The binder covers a patch of the molybdopterin synthase catalytic subunit from Bacteroidota made of helix faces, short stretches of strand and the loops beside them. It is an 86-residue minibinder that meets this surface with four strands and a helix. All structures here are models, and every reported gain or loss in binding is a computational estimate, not a measurement.

Target sequence: MTHQILLSETALSIDETYQYLQDPEAGGICLFVGTIRNKNQHKDVEHLTMEAYSAMAKKQMERIANEAATQWPIRKISVSHRTGKLEIGDIAVIIGVCSVHRAEAFKACEWLIDTLKQEVPIWKNEFYTDGSAWLVPHP

Starting binder: EENYTFRFTQERVNGGTRSKLTITLDDGRRVILRNLLSVLDPEFADLPPEKRPAWKVTVISKDGEERVEYFNEFKDAQRFVDRQLQ

Backbone model:
């Protein structure tokens, strides 16, 4: 199993993730793409910021990638997270998994996004169109 | 890094979710970095929103003494925490 980890202040690329996950021995690729929605808590979201403690966030992203590979027979894992200011529709996170069988790709991908949200030190601060702001740790 | 461990935790509280980074240093100190929430940090409620700090860092000595610092910008809070780890 190999992995790649990215924290980026610039837009994440689905194509770059997909190219990394190419493997002639893999029969399945699963991608989760997390985007910024225009509503939260009955308010219209204008934009948000993502703050990451970079060294510790990368260390945790590497740890959870390795942990996923101990649970399922995964060939490649890509974990990418955007930082800084994001607008509605921007991609915040891309999780990619490739495996021989599709079932393991689905399971690992879901586990990875759930675990990232719980254990990686990234904070989300939402700004609403009514001028209010919510400093939201990830829901 | 080699002289500390850390844990990132989230806690549901009335008014939101508190996320904090707890760092335990080999010398016995703890450093806690978290976002501020009005329900948990009412001492800033009377300030205009643009004057309220967004980040709190608590340094706890091995003897339990607390030093608290507040920051508006995450990069300043991170820089302060980095200095504690050296």
């Amino acid at each position: 199993m190999t992995h790649q980890i990215l924290l980026s202040e610039t837009a994440l690329s689905i194509d770059e993730t997909y190219q990394y996950l190419q493997d002639p021995e893999a029969g399945g690729i699963c991608l989760f793409v997390g985007t910024i929605r225009n509503k939260n808590q009955h308010k219209d979201v204008e934009h948000l910021t993502m703050e990451a403690y970079s060294a510790m966030a990368k260390k945790q992203m590497e740890r959870i990638a390795n942990e996923a590979a101990t649970q399922w027979p995964i060939r490649k894992i890509s974990v990418s997270h955007r930082t800084g200011k994001l607008e509605i529709g921007d991609i915040a996170v891309i999780i990619g998994v490739c495996s021989v069988h599709r079932a393991e790709a689905f399971k690992a991908c879901e586990w990875l996004i759930d675990t990232l949200k719980q254990e990686v030190p990234i904070w989300k601060n939402e700004f609403y169109t009514d001028g209010s702001a919510w400093l939201v740790p990830h829901p | 890094e080699e002289n500390y461990t850390f844990r990132f935790t989230q806690e549901r509280v009335n008014g939101g979710t508190r996320s904090k980074l707890t760092i335990t240093l080999d010398d016995g100190r703890r450093v806690i970095l978290r976002n501020l929430l009005s329900v948990l940090d009412p001492e800033f409620a009377d300030l205009p929103p643009e004057k309220r700090p967004a980040w709190k860092v608590t340094v706890i000595s091995k003897d339990g003494e607390e030093r608290v610092e507040y920051f508006n910008e995450f990069k300043d809070a991170q820089r302060f925490v980095d200095r504690q780890l050296q």

Each round mutates the working design, meaning the best so far, and is judged against it. Mutations always refer to the binder.

The first round combines F8L, I23P, Q78V and D82E. On the binder's first strand, Phe8 rests against target Glu119, Val120, Pro121 and Trp123. Ile23, on the second strand, touches target Met56, while Gln78 and Asp82 in the helix meet target Tyr53, the aspartate by a hydrogen bond. Do these mutations hurt or help predicted binding?

They hurt it badly, and the starting design stays. The model cannot place the variant reliably, so no new contacts can be described. Proline lacks the backbone NH that strands pair through and may disturb the sheet, but any of the mutations could contribute.

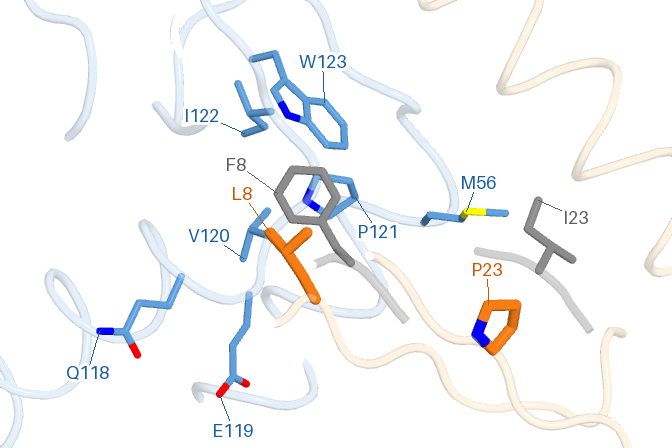
F8L and I23P near target Met56 and Gln118 to Trp123, with old side chains gray, new ones orange and target residues blue. Throughout, dashed lines are the polar contacts of just the one model drawn; only those that persist from model to model count as bonds in the text.

Next come Q10H, T17V, R18E and L36V. Binder Gln10 hydrogen-bonds to the backbone of target Lys117, and Thr17 lies against target Pro137. Arg18 and Leu36 only graze target Pro137 and Leu135, respectively. Is it true that this variant is predicted to bind more poorly?

No, it is predicted to bind more strongly, and it becomes the working design. His10 keeps the Lys117 bond, adds one to the backbone of target Gln118, and leans on Gln118 and Pro137. Val17 still touches Pro137, while Glu18 and Val36 make no lasting contact. Histidine's polar ring plausibly supplies both bonding and packing, though the credit belongs to the set.

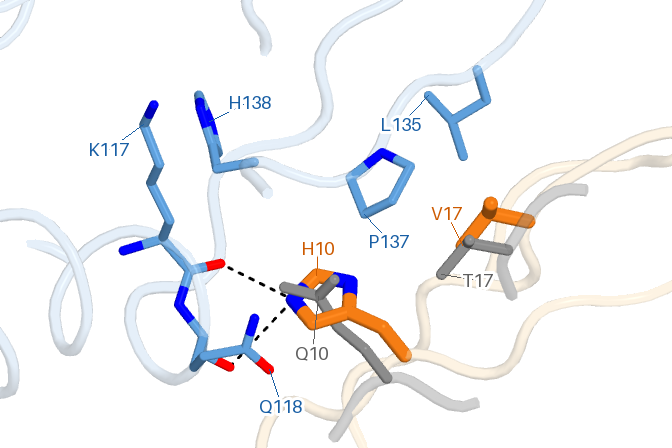
Q10H and T17V beside target Lys117, Gln118, Leu135 and Pro137.

Binder Glu2 forms a salt bridge with target Lys59, Phe8 covers target Glu119 through Trp123, Val17 touches Pro137, and Leu21 sits against Tyr53, Met56 and Trp123. Is modelled binding tighter or looser after E2A, F8H, V17F and L21A?

Much looser. The salt bridge disappears, and His8 gains a bond to the backbone of Val120 but loses Ile122 and Trp123. Phe17 stays on Pro137, and Ala21 reaches only Trp123. Thinner hydrophobic packing is a likely cause, although the mutations cannot be separated.

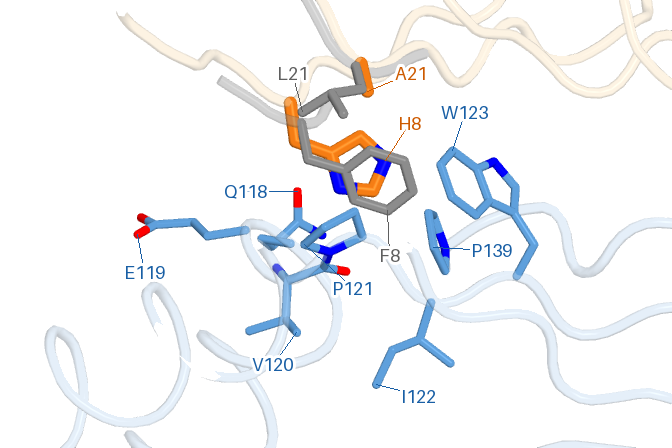
F8H and L21A with target Gln118 to Trp123.

Phe74, in the binder's helix, nestles against target Glu51, Ala52, Tyr53 and Trp123. Does F74L raise, lower or preserve predicted binding?

It lowers it. Leu74 keeps Glu51 and Ala52 but loses both aromatic partners. Leucine is hydrophobic too, so the site appears to need the reach and flat face of the ring.

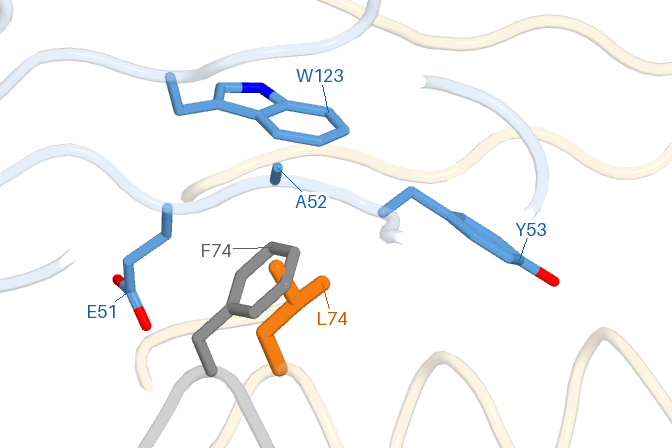
F74L among target Glu51, Ala52, Tyr53 and Trp123.

Further along that helix, binder Val81 touches target Tyr53. How is the V81L variant expected to bind compared with the working design?

More weakly. Leu81 still touches Tyr53, but binder Leu33 no longer does. The longer side chain may crowd the residues gathered around the tyrosine.

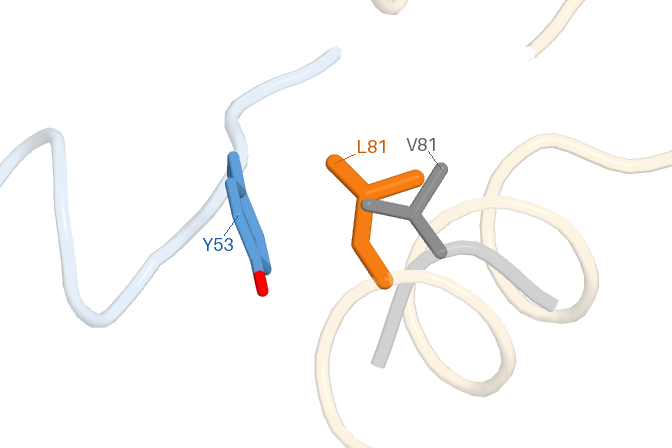
V81L next to target Tyr53.

Ser19, on the binder's second strand, makes a backbone hydrogen bond to target Trp123. Does S19N hurt or help in the model?

It helps, and the mutation is carried into the working design. Asn19 keeps that bond, lies against Trp123 and hydrogen-bonds to the backbone of target Leu135. Binder Val17 now meets target Trp134 and Val136, and binder Asn35 also reaches Trp134. The longer amide probably ties down this part of the target, bringing its neighbors within reach.

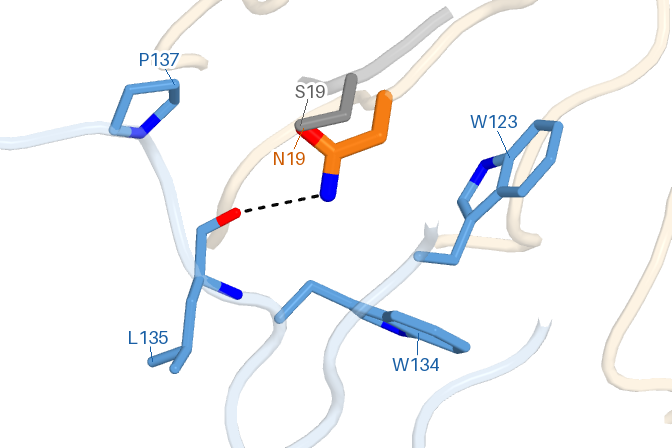
S19N with target Trp123, Trp134, Leu135 and Pro137.

Binder Val17 now rests on target Trp134 and Val136. Would a colleague be right to expect poorer predicted binding from V17Y?

Yes, far poorer. Tyr17 touches Trp134 and Pro137 but not Val136. Binder Asn19 loses its bond to Leu135, and Asn35 slips off Trp123 and Trp134. The bulky ring seems to displace the target segment that the compact valine accommodates.

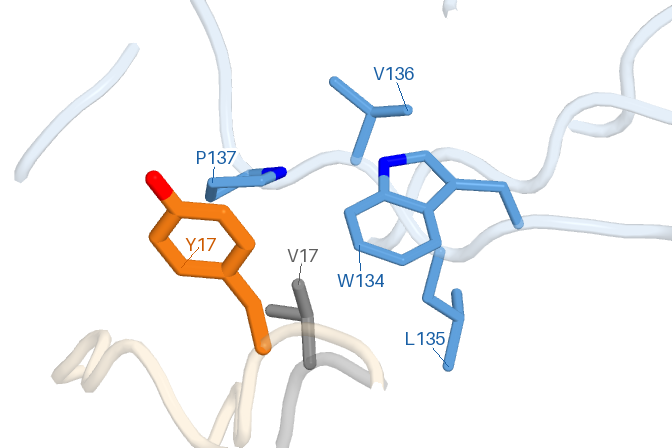
V17Y against target Trp134 to Pro137.

Binder Phe74 still contacts target Glu51, Ala52, Tyr53 and Trp123. Is computed binding tighter or looser with F74R?

Looser by a wide margin. Arg74 forms a salt bridge with Glu51, bonds to the backbone of Ala52 and touches Trp123, but gives up Tyr53. Packing by binder Phe8, His10 and Val17 also thins. The new polar contacts apparently cannot repay the lost ring and the cost of pulling a charge out of water.

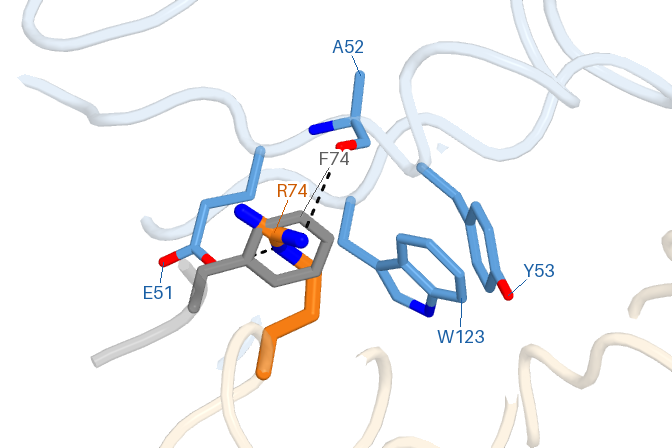
F74R with target Glu51, Ala52, Tyr53 and Trp123.

Does F74T, which puts a small polar residue in place of that same ring between target Glu51, Ala52, Tyr53 and Trp123, raise, lower or preserve predicted binding?

It lowers it sharply. Thr74 touches and hydrogen-bonds to Glu51 but reaches none of the others. Leucine, arginine and threonine all lose Tyr53, which suggests that spanning both target aromatics matters more than pairing with the glutamate.

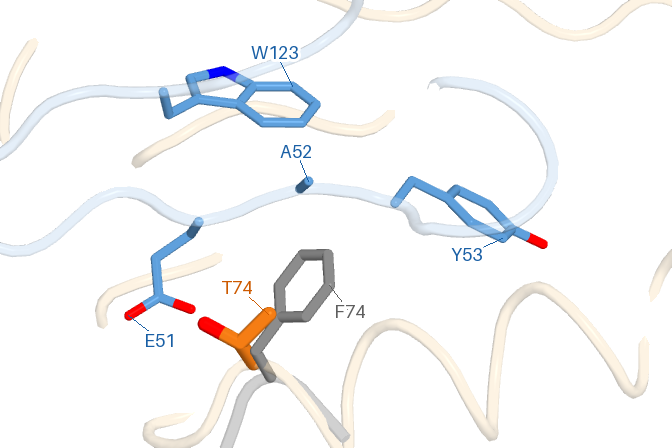
F74T facing target Glu51, Ala52, Tyr53 and Trp123.

Asn35, on the binder's third strand, lies against target Trp123 and Trp134. How does the N35D variant compare with the working design in modelled binding?

It binds more weakly in the model. Asp35 keeps Trp123 but trades Trp134 for Leu135, while binder Val17 loses Trp134 and Val136, and Asn19 stops packing against Trp123. Aspartate is nearly the shape of asparagine, so its charge beside the tryptophans is the likely problem.

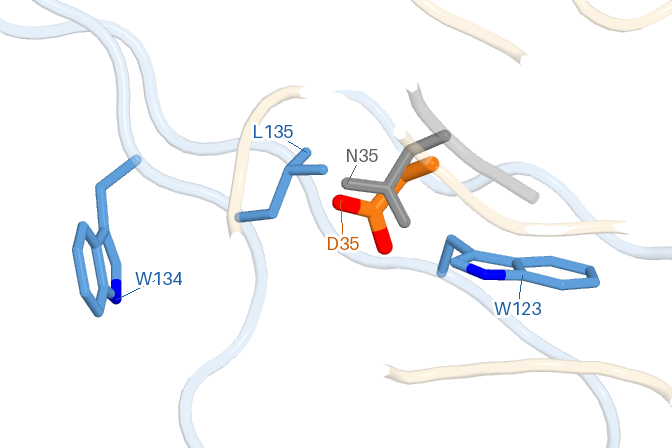
N35D beside target Trp123, Trp134 and Leu135.

Another round joins V17E, K20V, L33V and L85F. Binder Val17 contacts target Trp134 and Val136, and Leu33 contacts Tyr53 and Trp123. Lys20 just brushes Trp123, as Leu85 does Tyr53 and Met56. Does the combination hurt or help predicted binding?

It hurts greatly. Phe85 settles on Met56, but Glu17 holds only Pro137, Val33 only Trp123, and Val20 nothing steady. Binder Asn19 also loses its Leu135 bond. A charge at 17 and a shorter side chain at 33 are both plausible causes, and this round cannot distinguish them.

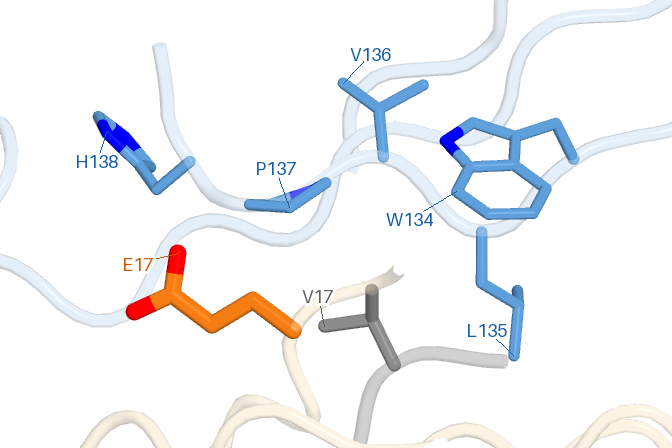
V17E near target Trp134 to His138.

Binder Leu33, on the third strand, spans target Tyr53 and Trp123. Is it true that L33D weakens computed binding?

Yes, severely. Asp33 hydrogen-bonds to Tyr53 but packs against neither ring, and binder Phe8 and Val17 lose contacts as well. One hydrogen bond is probably poor compensation for placing a carboxylate in a hydrophobic cluster.

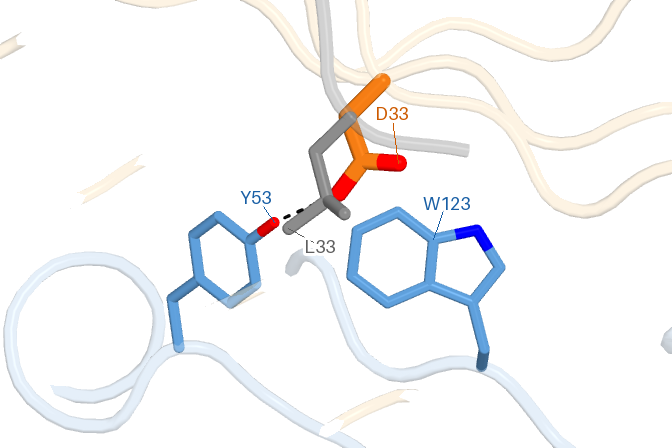
L33D with target Tyr53 and Trp123.

Tyr4, on the binder's first strand, leans on target Met56. Is predicted binding tighter or looser after Y4W?

Looser. Trp4 still touches Met56, and binder Phe6 even gains target Pro121. These contacts do not explain the decline.

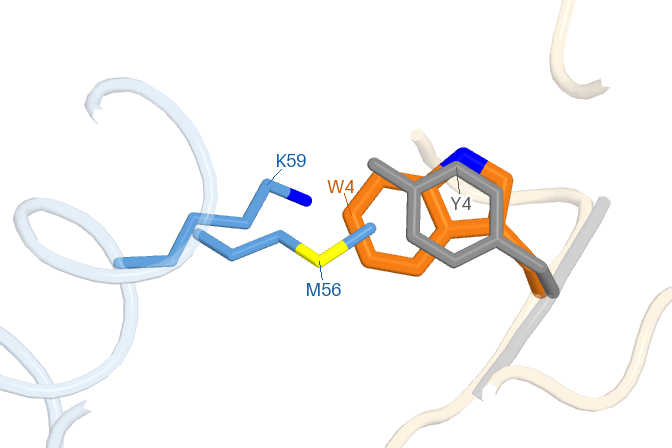
Y4W near target Met56 and Lys59.

Does N35R, at the binder asparagine that touches target Trp123 and Trp134, raise, lower or preserve modelled binding?

It lowers it greatly. Arg35 keeps both tryptophans and adds a hydrogen bond to target Asn125, yet binder His10 loses Pro137, Val17 loses Trp134 and Asn19 no longer packs against Trp123. Taken with the aspartate result, this suggests that a compact, neutral residue best preserves the neighboring contacts.

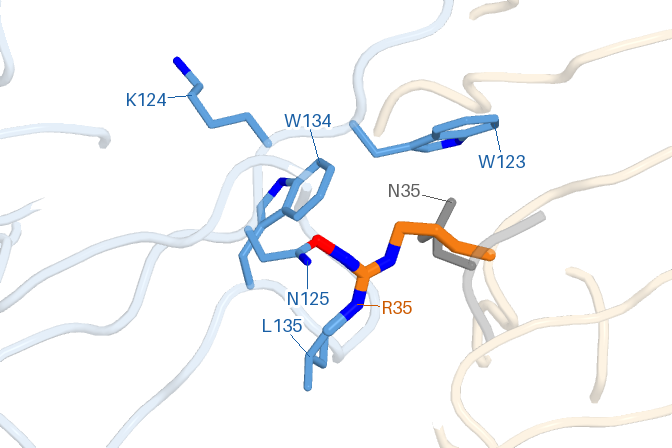
N35R among target Trp123, Asn125, Trp134 and Leu135.

Now consider Y4F, F6H, L37I and A54G. Binder Tyr4 touches target Met56, and Phe6 covers Met56, Lys59 and Gln60 on a target helix. Leu37 and Ala54 have only glancing contact with target Trp134. How is this variant expected to bind relative to the working design?

Far more weakly. Phe4 keeps Met56, and His6 retains Met56 and Gln60, bonding to the latter, but loses Lys59. Ile37 grazes Leu135, Gly54 has no lasting partner, and binder Val17 and Asn35 both leave Trp134. A more polar ring at 6 or a flexible glycine in the fourth strand could be responsible, but neither is tested alone.

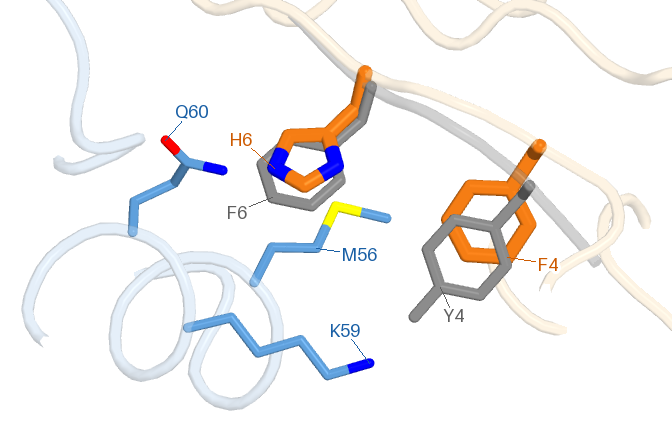
F6H and Y4F against target Met56, Lys59 and Gln60.

Binder Thr5 has no stable target contact, Val17 touches target Trp134 and Val136, Leu21 meets Tyr53, Met56 and Trp123, and Asp82 hydrogen-bonds to Tyr53. Do T5E, V17E, L21V and D82R together hurt or help predicted binding?

They hurt it heavily. Glu5 makes no steady contact, Glu17 merely skims Pro137, and Arg82 loses the bonding to Tyr53. Val21 touches Pro121 and Trp123 but, like alanine earlier, misses Tyr53 and Met56. Losses at several sites probably add up.

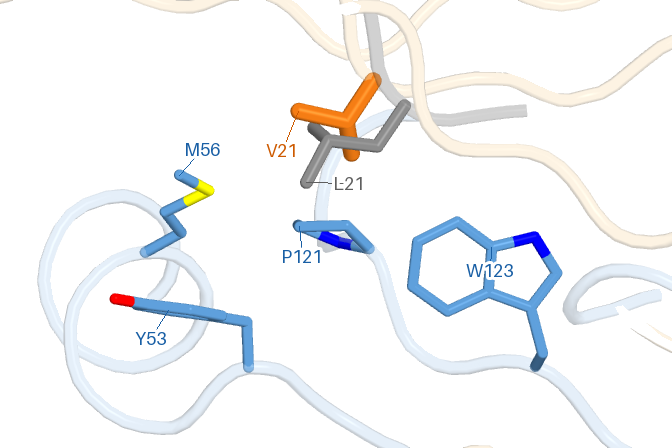
L21V with target Tyr53, Met56, Pro121 and Trp123.

F8L, L33Y, R34N and D82Q come together in one round. Binder Phe8 covers target Glu119 through Trp123, Leu33 spans Tyr53 and Trp123, Arg34 brushes Trp123, and Asp82 bonds to Tyr53. Is this variant predicted to bind more poorly than the working design?

Yes, much more poorly, and the model finds no trustworthy bound arrangement. Both variants with this result carry F8L and replace Asp82, which casts suspicion on those positions without isolating either.

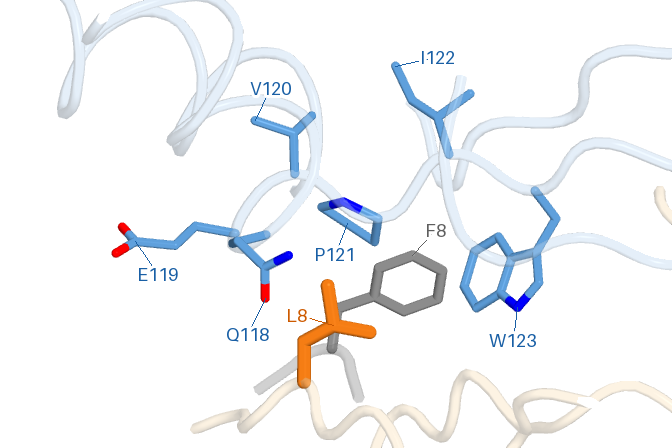
F8L beside target Gln118 to Trp123.

The best design overall is the one reached with S19N, which also carries Q10H, T17V, R18E and L36V. Its predicted binding is far better than that of the starting design, and its interface is modelled with confidence.

Final binder: EENYTFRFTHERVNGGVENKLTITLDDGRRVILRNVLSVLDPEFADLPPEKRPAWKVTVISKDGEERVEYFNEFKDAQRFVDRQLQ

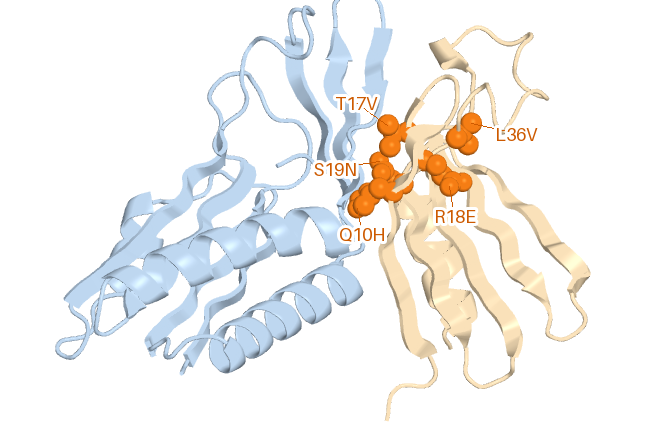
The whole final complex, with the target pale blue, the binder pale orange and the side chains that differ from the start as orange spheres.

For this target, the predictions favor hydrophobic packing around its Tyr53, Met56 and Trp123. The clearest preferences are for binder Phe74 and Leu33, each spanning the tyrosine and tryptophan, with a compact Val81 alongside. Tyrosine is preferred to tryptophan at binder position 4. Binder Phe6, Phe8, Leu21, Ile23 and the hydrogen-bonding Asp82 also look worth keeping, though they were changed only in combinations.

Toward the target's Trp134 to Pro137 segment, the predictions favor modest, uncharged binder side chains: Asn19 to bond with the target backbone, Val17 to pack, and Asn35 against the tryptophans. Binder His10, which reaches the backbone of target Gln118, belongs to a favorable set of mutations. The models argue against extra bulk at binder positions 17 and 81, charges at 33, 35 and 74, and trading away packing on the target's aromatic rings for a new hydrogen bond or salt bridge.